Sequence edits to a minibinder against a plasmid maintenance system killer protein

The target is the plasmid maintenance system killer from Hyphomicrobiales.

Target sequence: MKIRSVRHKGLKRYIEDDDAKGIRPDLINRVRNILAMLISAVDIDGINGPPGWRIHRLTGDRAGTWSISASGNWRITFELEDGEIGSLDLEDYH

Starting binder sequence: MSARERRRRLRRLEREAERRARRFFEEYGGLPPEELEEAREERFMPDRRLRRRMARDARALRSGVSTSQLISAVLFQAYMEEYARRERRRAQ

The predicted pose of the binder on its target:
């Protein structure tokens, strides 16, 4: 799927320029694999991965936002708009 | 670039990645899950020759992501599809 927008500056630089300096080294492997899945997915049905990714939609104030675990403390979040990925972010989740 | 040419280049990348995934699983597919993931991290990534071949089509597609990220995405897709196909066969 096309990535329309990226909120996290380090993630944006990684996606566009293959420059991982803005991403914690311990997250790079998981982030790379999650991005590979998101970029390769044709549509929402292509959003899948191992159980440890804990792919789900948020509820409450963030209802409709997708979440994928990057680690125990970090997650990748995004929205789907017209079949495109928007507001792609890497968030510290405590 | 035309829609036809875009589809042709993307299909060529996909076929290359499918071949890579099949060869990988022929050699490492019998490993336990942890060892399989370790082998994927160490051995699945394309060598310089394959990466260069894939880069020609990936660069031409102008996907809004780096050439390296597009190649990784196509390879990951092929890996997951082959893994799922083998899991379905095993469960039958």
């Amino acid at each position: 799927m096309k990535i329309r927008s990226v909120r996290h500056k380090g993630l944006k630089r990684y996606i566009e320029d293959d420059d991982a300096k803005g991403i914690r080294p311990d997250l790079i492997n998981r982030v790379r694999n999650i991005l590979a899945m998101l970029i390769s997915a044709v549509d929402i049905d292509g959003i899948n991965g191992p159980p440890g990714w804990r792919i789900h939609r948020l509820t409450g104030d963030r209802a409709g936002t997708w979440s994928i675990s990057a680690s125990g403390n970090w997650r990748i979040t995004f929205e789907l708009e017209d079949g495109e990925i928007g507001s792609l972010d890497l968030e510290d989740y405590h | 670039m035309s829609a036809r040419e875009r589809r042709r280049r993307l299909r060529r990348l996909e076929r290359e990645a499918e071949r890579r995934a099949r060869r990988f699983f022929e050699e490492y597919g019998g490993l336990p899950p942890e060892e399989l993931e370790e082998a994927r991290e160490e051995r699945f990534m394309p060598d310089r020759r394959l990466r260069r071949r894939m880069a020609r089509d990936a660069r031409a597609l102008r996907s809004g992501v780096s050439t390296s990220q597009l190649i990784s995405a196509v390879l990951f897709q092929a890996y997951m599809e082959e893994y799922a196909r083998r899991e379905r066969r095993r469960a039958q």

No experimental data underlie the structures or binding outcomes described here; all are computed predictions.

Step 1. S68R on the binder: predicted binding is down relative to the baseline, which is the starting design. S68, in binder helix 4, lies against target D18 and forms a hydrogen bond with it. Arginine could in principle pair with that aspartate, but the variant has no reliably modelled binding mode. The long side chain may be unable to fit where serine makes a short-range bond.

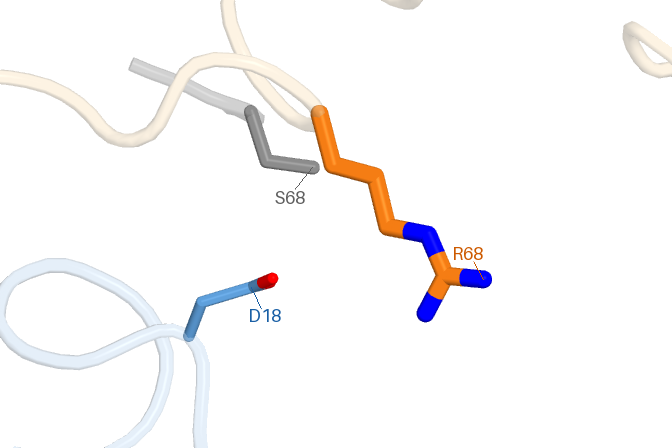
S68R beside target D18, with the old side chain in gray, the new one in orange and target residues in blue. These views use one predicted model apiece and draw its polar contacts as dashes; the discussion ignores those that don't recur across predictions.

Step 2. The edit is A73Q, and the predicted outcome is a loss of affinity. A73, also in binder helix 4, rests against target A36, I39 and S40. With glutamine, the placement of the binder becomes uncertain. A longer, polar side chain probably suits this close and largely nonpolar contact poorly.

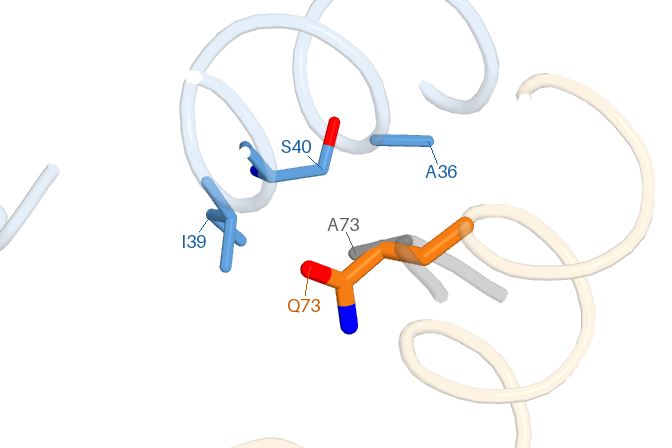
A73Q with target A36, I39 and S40.

Step 3. The predicted affinity of the S66L variant comes out behind the baseline. S66 sits in the binder loop before helix 4 and forms a backbone-to-backbone hydrogen bond with target I15. Leucine retains the necessary backbone groups, yet no dependable complex emerges. The side chain may matter indirectly, through the shape of the loop.

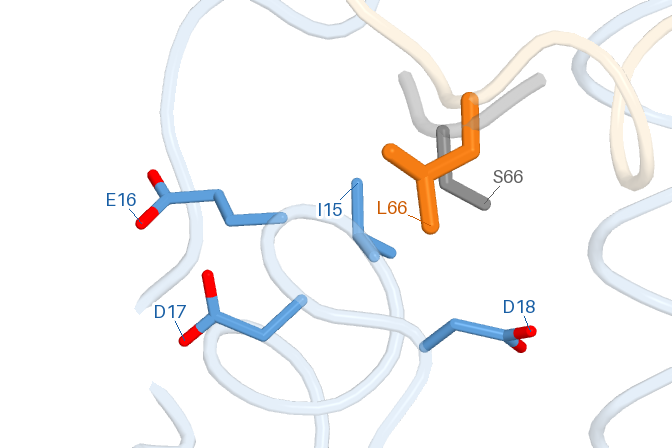
S66L with target I15, E16, D17 and D18.

Step 4. The S66N mutant is expected to bind the target less avidly than the baseline. Asparagine is polar and closer to serine in size, but the model again fails to settle on a binding mode. Polarity alone therefore seems insufficient at the position that bonds to the backbone of target I15.

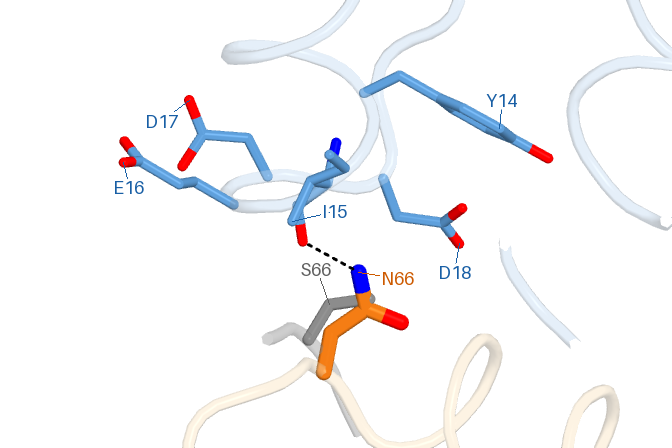
S66N with target Y14 through D18.

Step 5. If the binder acquires A73L, the complex is predicted to be less stable. Leucine matches the nonpolar character of target A36 and I39, which the alanine touches, but the variant cannot be placed with confidence. Together with the glutamine result, this suggests that space is limiting at binder position 73.

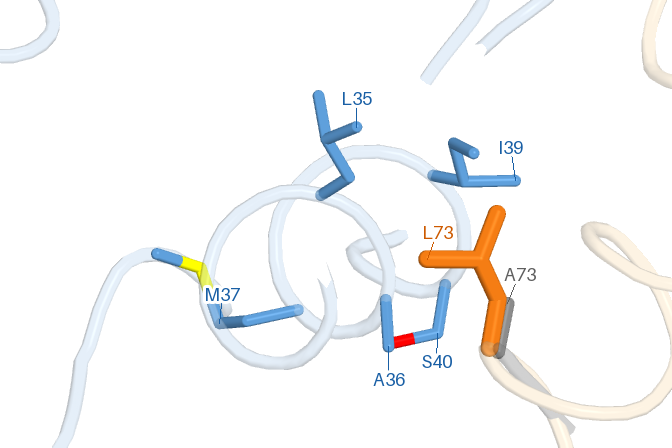
A73L laid onto the earlier design's pose, with target L35, A36, M37, I39 and S40.

Step 6. A73D on the binder lowers predicted binding relative to the baseline, and leaves the arrangement of the complex unresolved. Aspartate would bring a charge against target A36, I39 and S40, none of which can neutralize it. Burying that charge is likely to be costly, and aspartate is also a weaker helix former than alanine.

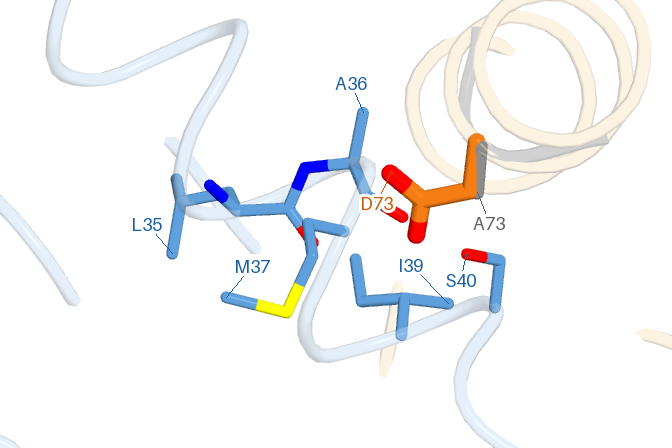
A73D laid onto the earlier design's pose, with target residues including A36, I39 and S40.

Step 7. For A73E, the predicted outcome is a loss of affinity. Glutamate is more comfortable in a helix than aspartate, but it too yields no trustworthy interface. Its length and charge presumably both conflict with the snug contact that alanine makes around target A36 and I39.

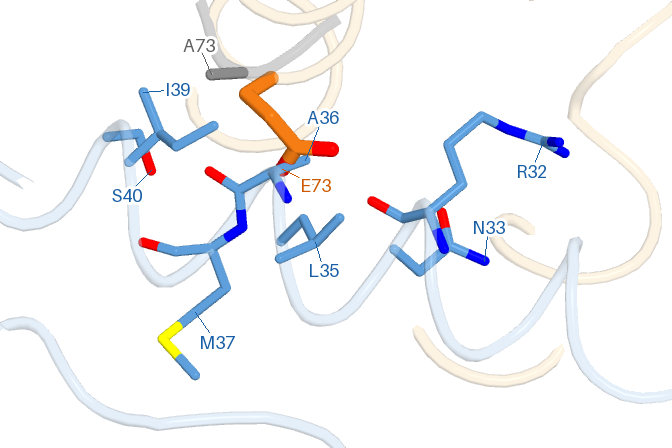
A73E laid onto the earlier design's pose, with target residues including R32, A36, I39 and S40.

Step 8. Set against the baseline, the A73H variant falls behind in computed affinity. A rigid, polar ring replaces the methyl group facing target A36, I39 and S40, and the binder no longer takes a well-defined position. Crowding is again a plausible cause.

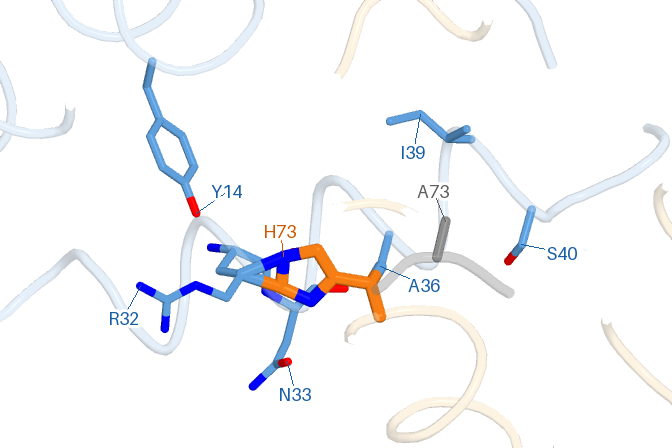
A73H with target Y14, R32, N33, A36, I39 and S40.

Step 9. The S66R mutant is predicted to bind less avidly than the baseline. The backbone partner of binder S66, target I15, is followed by the acidic run E16, D17 and D18, which might be expected to welcome arginine. No reliable complex is obtained, however. Nonpolar, polar and charged replacements all fare worse here, suggesting that the loop depends on serine's small size or local geometry.

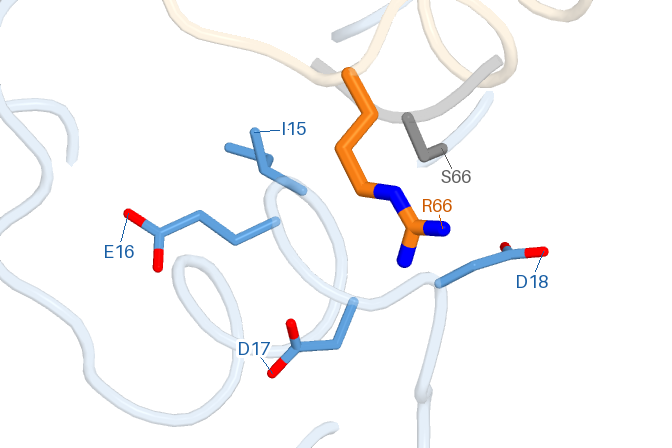
S66R with target I15, E16, D17 and D18.

Step 10. With A73P in the binder, the modelled complex is less stable, and its geometry is uncertain. Proline is compact, but it lacks the backbone NH needed for helical hydrogen bonding. It probably distorts binder helix 4 just where alanine meets target A36, I39 and S40.

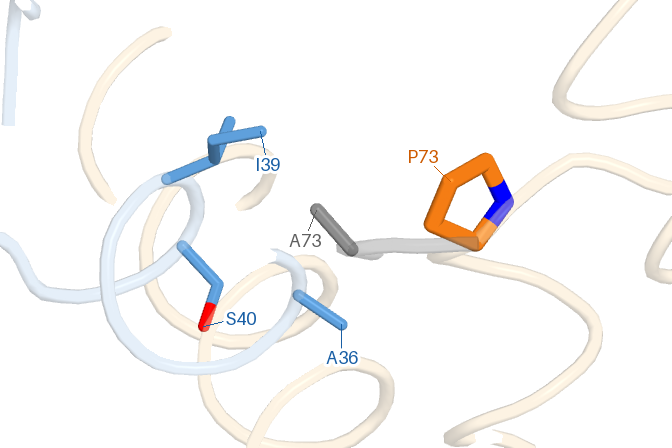
A73P laid onto the earlier design's pose, with target A36, I39 and S40.

Step 11. V65A on the binder: predicted binding is down from the baseline. V65 extends from the binder loop to meet target I15 and I39. Alanine is shorter by two methyl groups and gives no convincing bound arrangement. The likely cost is reduced hydrophobic contact with these isoleucines.

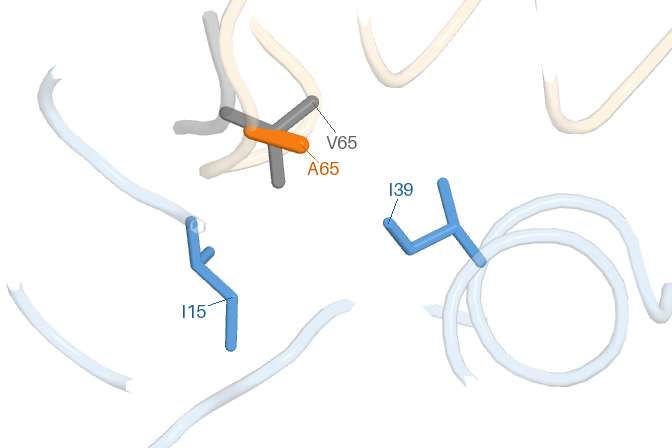
V65A with target I15 and I39.

Step 12. The edit is A73N, and the prediction is a loss of affinity. Asparagine is neutral and fairly short, yet the binder again lacks a secure placement. Every replacement tried is larger than alanine and every one fares worse, whatever its polarity. The simplest inference is that helix 4 approaches target A36, I39 and S40 too closely to admit much more than a methyl group.

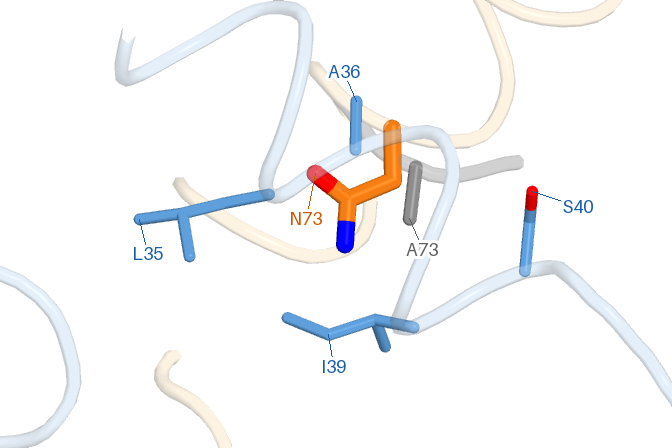
A73N with target L35, A36, I39 and S40.

Step 13. The predicted affinity of the S72T variant trails that of the baseline. S72, in binder helix 4, only grazes target A36. Threonine keeps the hydroxyl and adds a methyl group, after which the binding mode is ill defined. So faint a contact explains little, although a β-branched side chain may strain the helix or crowd the interface.

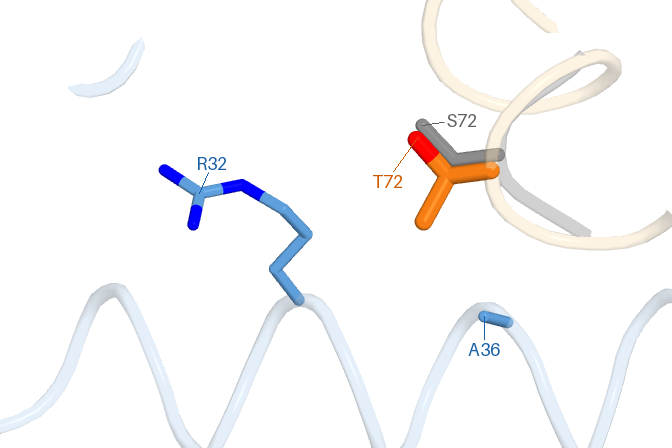
S72T with target R32 and A36.

Step 14. The F76H mutant is predicted to bind the target far more avidly than the baseline. F76, in binder helix 4, contacts target N33, A36, M37 and W53, whereas histidine keeps only A36 and M37. Contacts also shift elsewhere. Binder E37 reaches target P50, binder E41 forms a salt bridge with target R30, and binder M45 meets target R32. Meanwhile, binder V65 loses target I39, binder A73 loses target A36, and binder Q69 gives up its hydrogen bond to target D18. The histidine's own contacts do not explain the gain, which may come from a repositioning that engages binder helix 2 and the loop after it. F76H becomes the baseline.

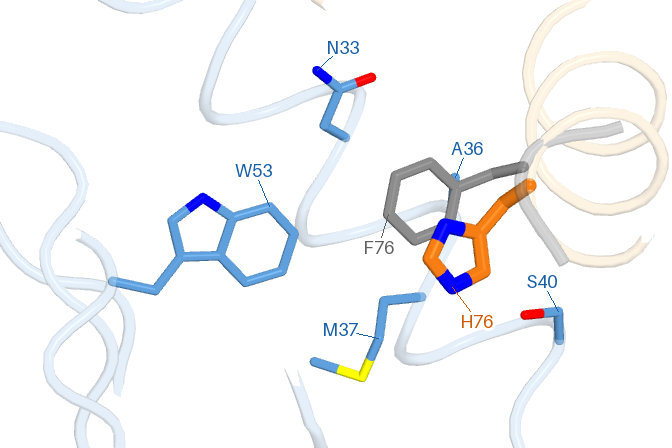
F76H with target N33, A36, M37, S40 and W53.

Step 15. If the binder acquires E41N/Q69M/S72A, the complex is predicted to be more stable. In binder helix 2, E41 has a salt bridge with target R30. Asparagine instead lies against target N29, makes a backbone hydrogen bond with it, and also bonds to target N33. In helix 4, Q69 touches only target I15 in the baseline, while methionine reaches target Y14, I15, L35 and I39, a hydrophobic patch that should suit a flexible, nonpolar side chain. Binder S72 brushes target R32 and A36, and alanine, a good helix former, makes fuller contact with R32. Each change is chemically plausible, but none is tested alone, so the gain belongs to the set. All three edits are carried forward.

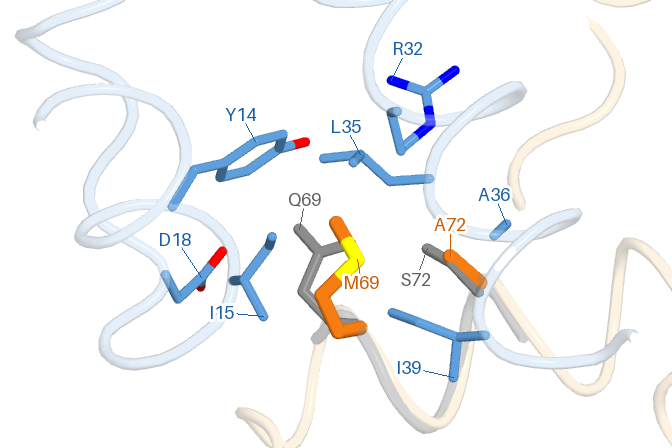
The Q69M/S72A edits with target Y14, I15, D18, R32, L35, A36 and I39.

Step 16. R40F on the binder: predicted binding is up by a large margin over the baseline. R40, in binder helix 2, lies against target N33, and phenylalanine makes only marginal contact there. Elsewhere, binder N41 gains a hydrogen bond to target R32 but loses its backbone bond to target N29. Binder V65 gains contact with target I15, and binder S66 with target D17. Binder E37 loses its salt bridge with target R30 and its hydrogen bond to target W53. These exchanges do not clearly account for so large a gain. Removing a positive charge near target R30 and R32 may help, or the ring may alter how helix 2 sits. R40F joins the baseline.

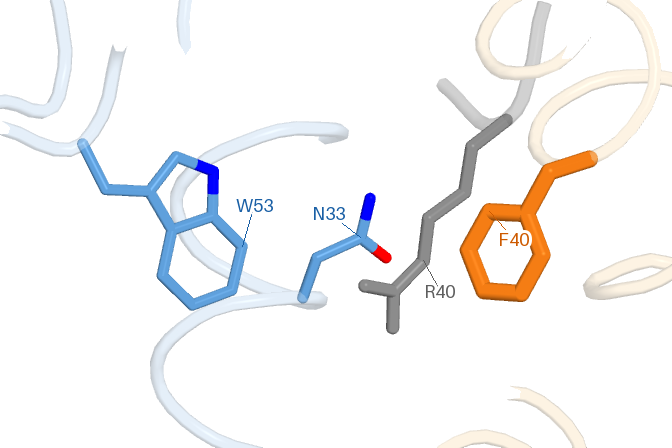
R40F with target N33 and W53.

Step 17. For N41D, the predicted outcome is a large loss of affinity. Binder N41 touches target N29 and forms hydrogen bonds with target R32 and N33. Aspartate keeps the N33 bond, makes backbone hydrogen bonds with N29 and R32, and adds a salt bridge with target R30. Binder E37 also gains a bridge to target R30 and contact with target P50. Farther away, binder S68 trades its close contact with target D18 for a hydrogen bond, binder S66 loses target D17, and binder Q77 loses target S40. The added charge pairs may fail to repay the cost of stripping water from a carboxylate, or may draw the binder away from its other contacts. The baseline keeps N41.

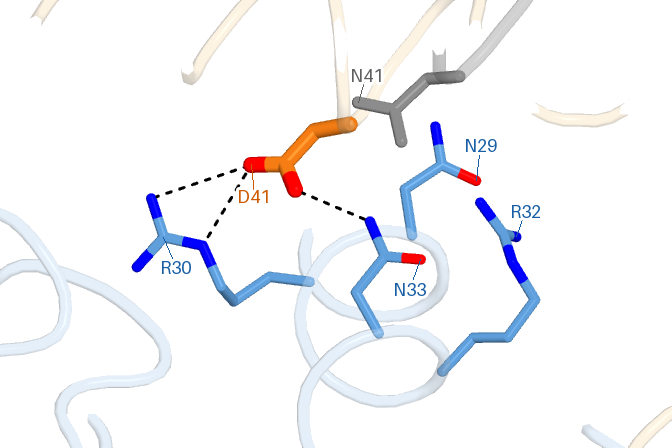
N41D with target N29, R30, R32 and N33.

Step 18. The computed affinity of the M45Y variant comes out far behind the baseline. M45, in the binder loop after helix 2, rests against target R32, and tyrosine does the same. However, binder N41 loses both its contact with target N29 and its hydrogen bond to target R32, while binder S68 gains a hydrogen bond to target D18. The rigid ring may disturb neighboring interactions that the flexible methionine accommodates. M45 is retained.

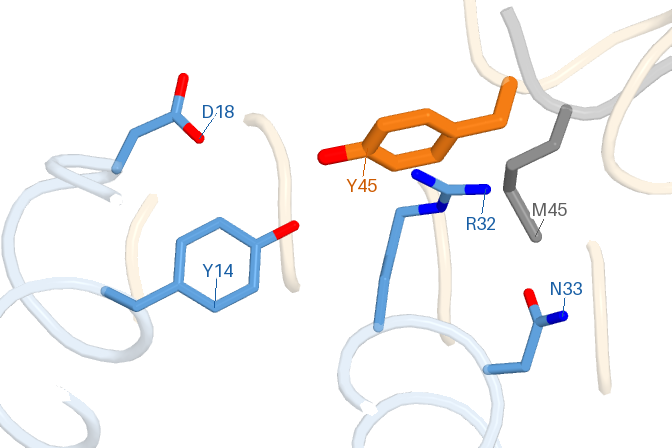
M45Y with target Y14, D18, R32 and N33.

Step 19. The H76W mutant is expected to bind the target more avidly than the baseline. Binder H76 contacts target A36 and M37. Tryptophan keeps these, recovers the contacts with target N33 and W53 that phenylalanine originally made, and extends to target P50. In helix 2, binder E34 and E37 gain salt bridges with target R30, and E37 gains a hydrogen bond to target N33. The broad indole ring probably covers this largely nonpolar surface more fully. Size alone does not explain the series, since histidine outperforms the larger phenylalanine in step 14. Histidine and tryptophan share a ring NH, but neither shows a hydrogen bond to the target, and the two edits are made in different backgrounds. H76W is kept.

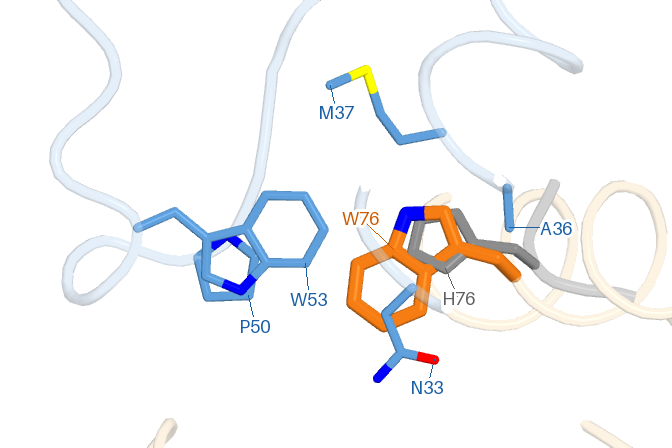
H76W with target N33, A36, M37, P50 and W53.

The step 19 design is the best overall. It carries R40F/E41N/Q69M/S72A/F76W relative to the starting binder, is predicted to bind far better, and has a confidently modelled interface.

Final binder sequence: MSARERRRRLRRLEREAERRARRFFEEYGGLPPEELEEAFNERFMPDRRLRRRMARDARALRSGVSTSMLIAAVLWQAYMEEYARRERRRAQ

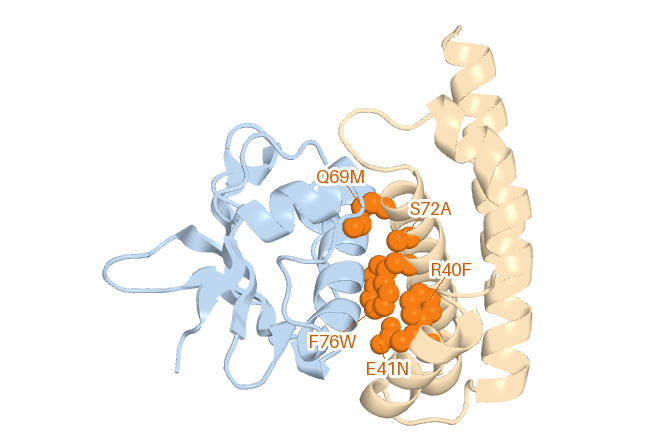
The final complex, with the target in pale blue, the binder in pale orange and side chains that differ from the start as orange spheres.

The predictions favor a binder whose helix 4 lies closely along the target surface from R32 to S40. Binder position 73 is best left as alanine against target A36, I39 and S40, and alanine at 72 fits against target R32. Larger nonpolar side chains belong on either side. Binder V65 and M69 together cover target Y14, I15, L35 and I39, while binder W76 spans target N33, A36, M37, P50 and W53. Binder Q77 adds contact with target S40, and binder M80 with target G49 and P50. Support for M69 and A72, as for N41, comes from a combined edit.

The polar edges call for specific side chains. Near target I15, D17 and D18, the predictions favor serine at binder positions 66 and 68. Near target N29, R32 and N33, they favor a neutral amide at binder position 41 and a flexible methionine at 45, with binder E34 and E37 supplying the charge pairs to target R30. Phenylalanine is preferred to arginine at binder position 40, apparently for indirect reasons.

In the backgrounds tested, the binder edits to avoid are enlargement or proline at 73, larger residues at 66, truncation to alanine at 65, threonine at 72 and tyrosine at 45. Complementary charge is not enough to justify an edit: arginine at 66 or 68 beside the target's acidic residues, and aspartate at 41 beside its arginines, all lower predicted binding.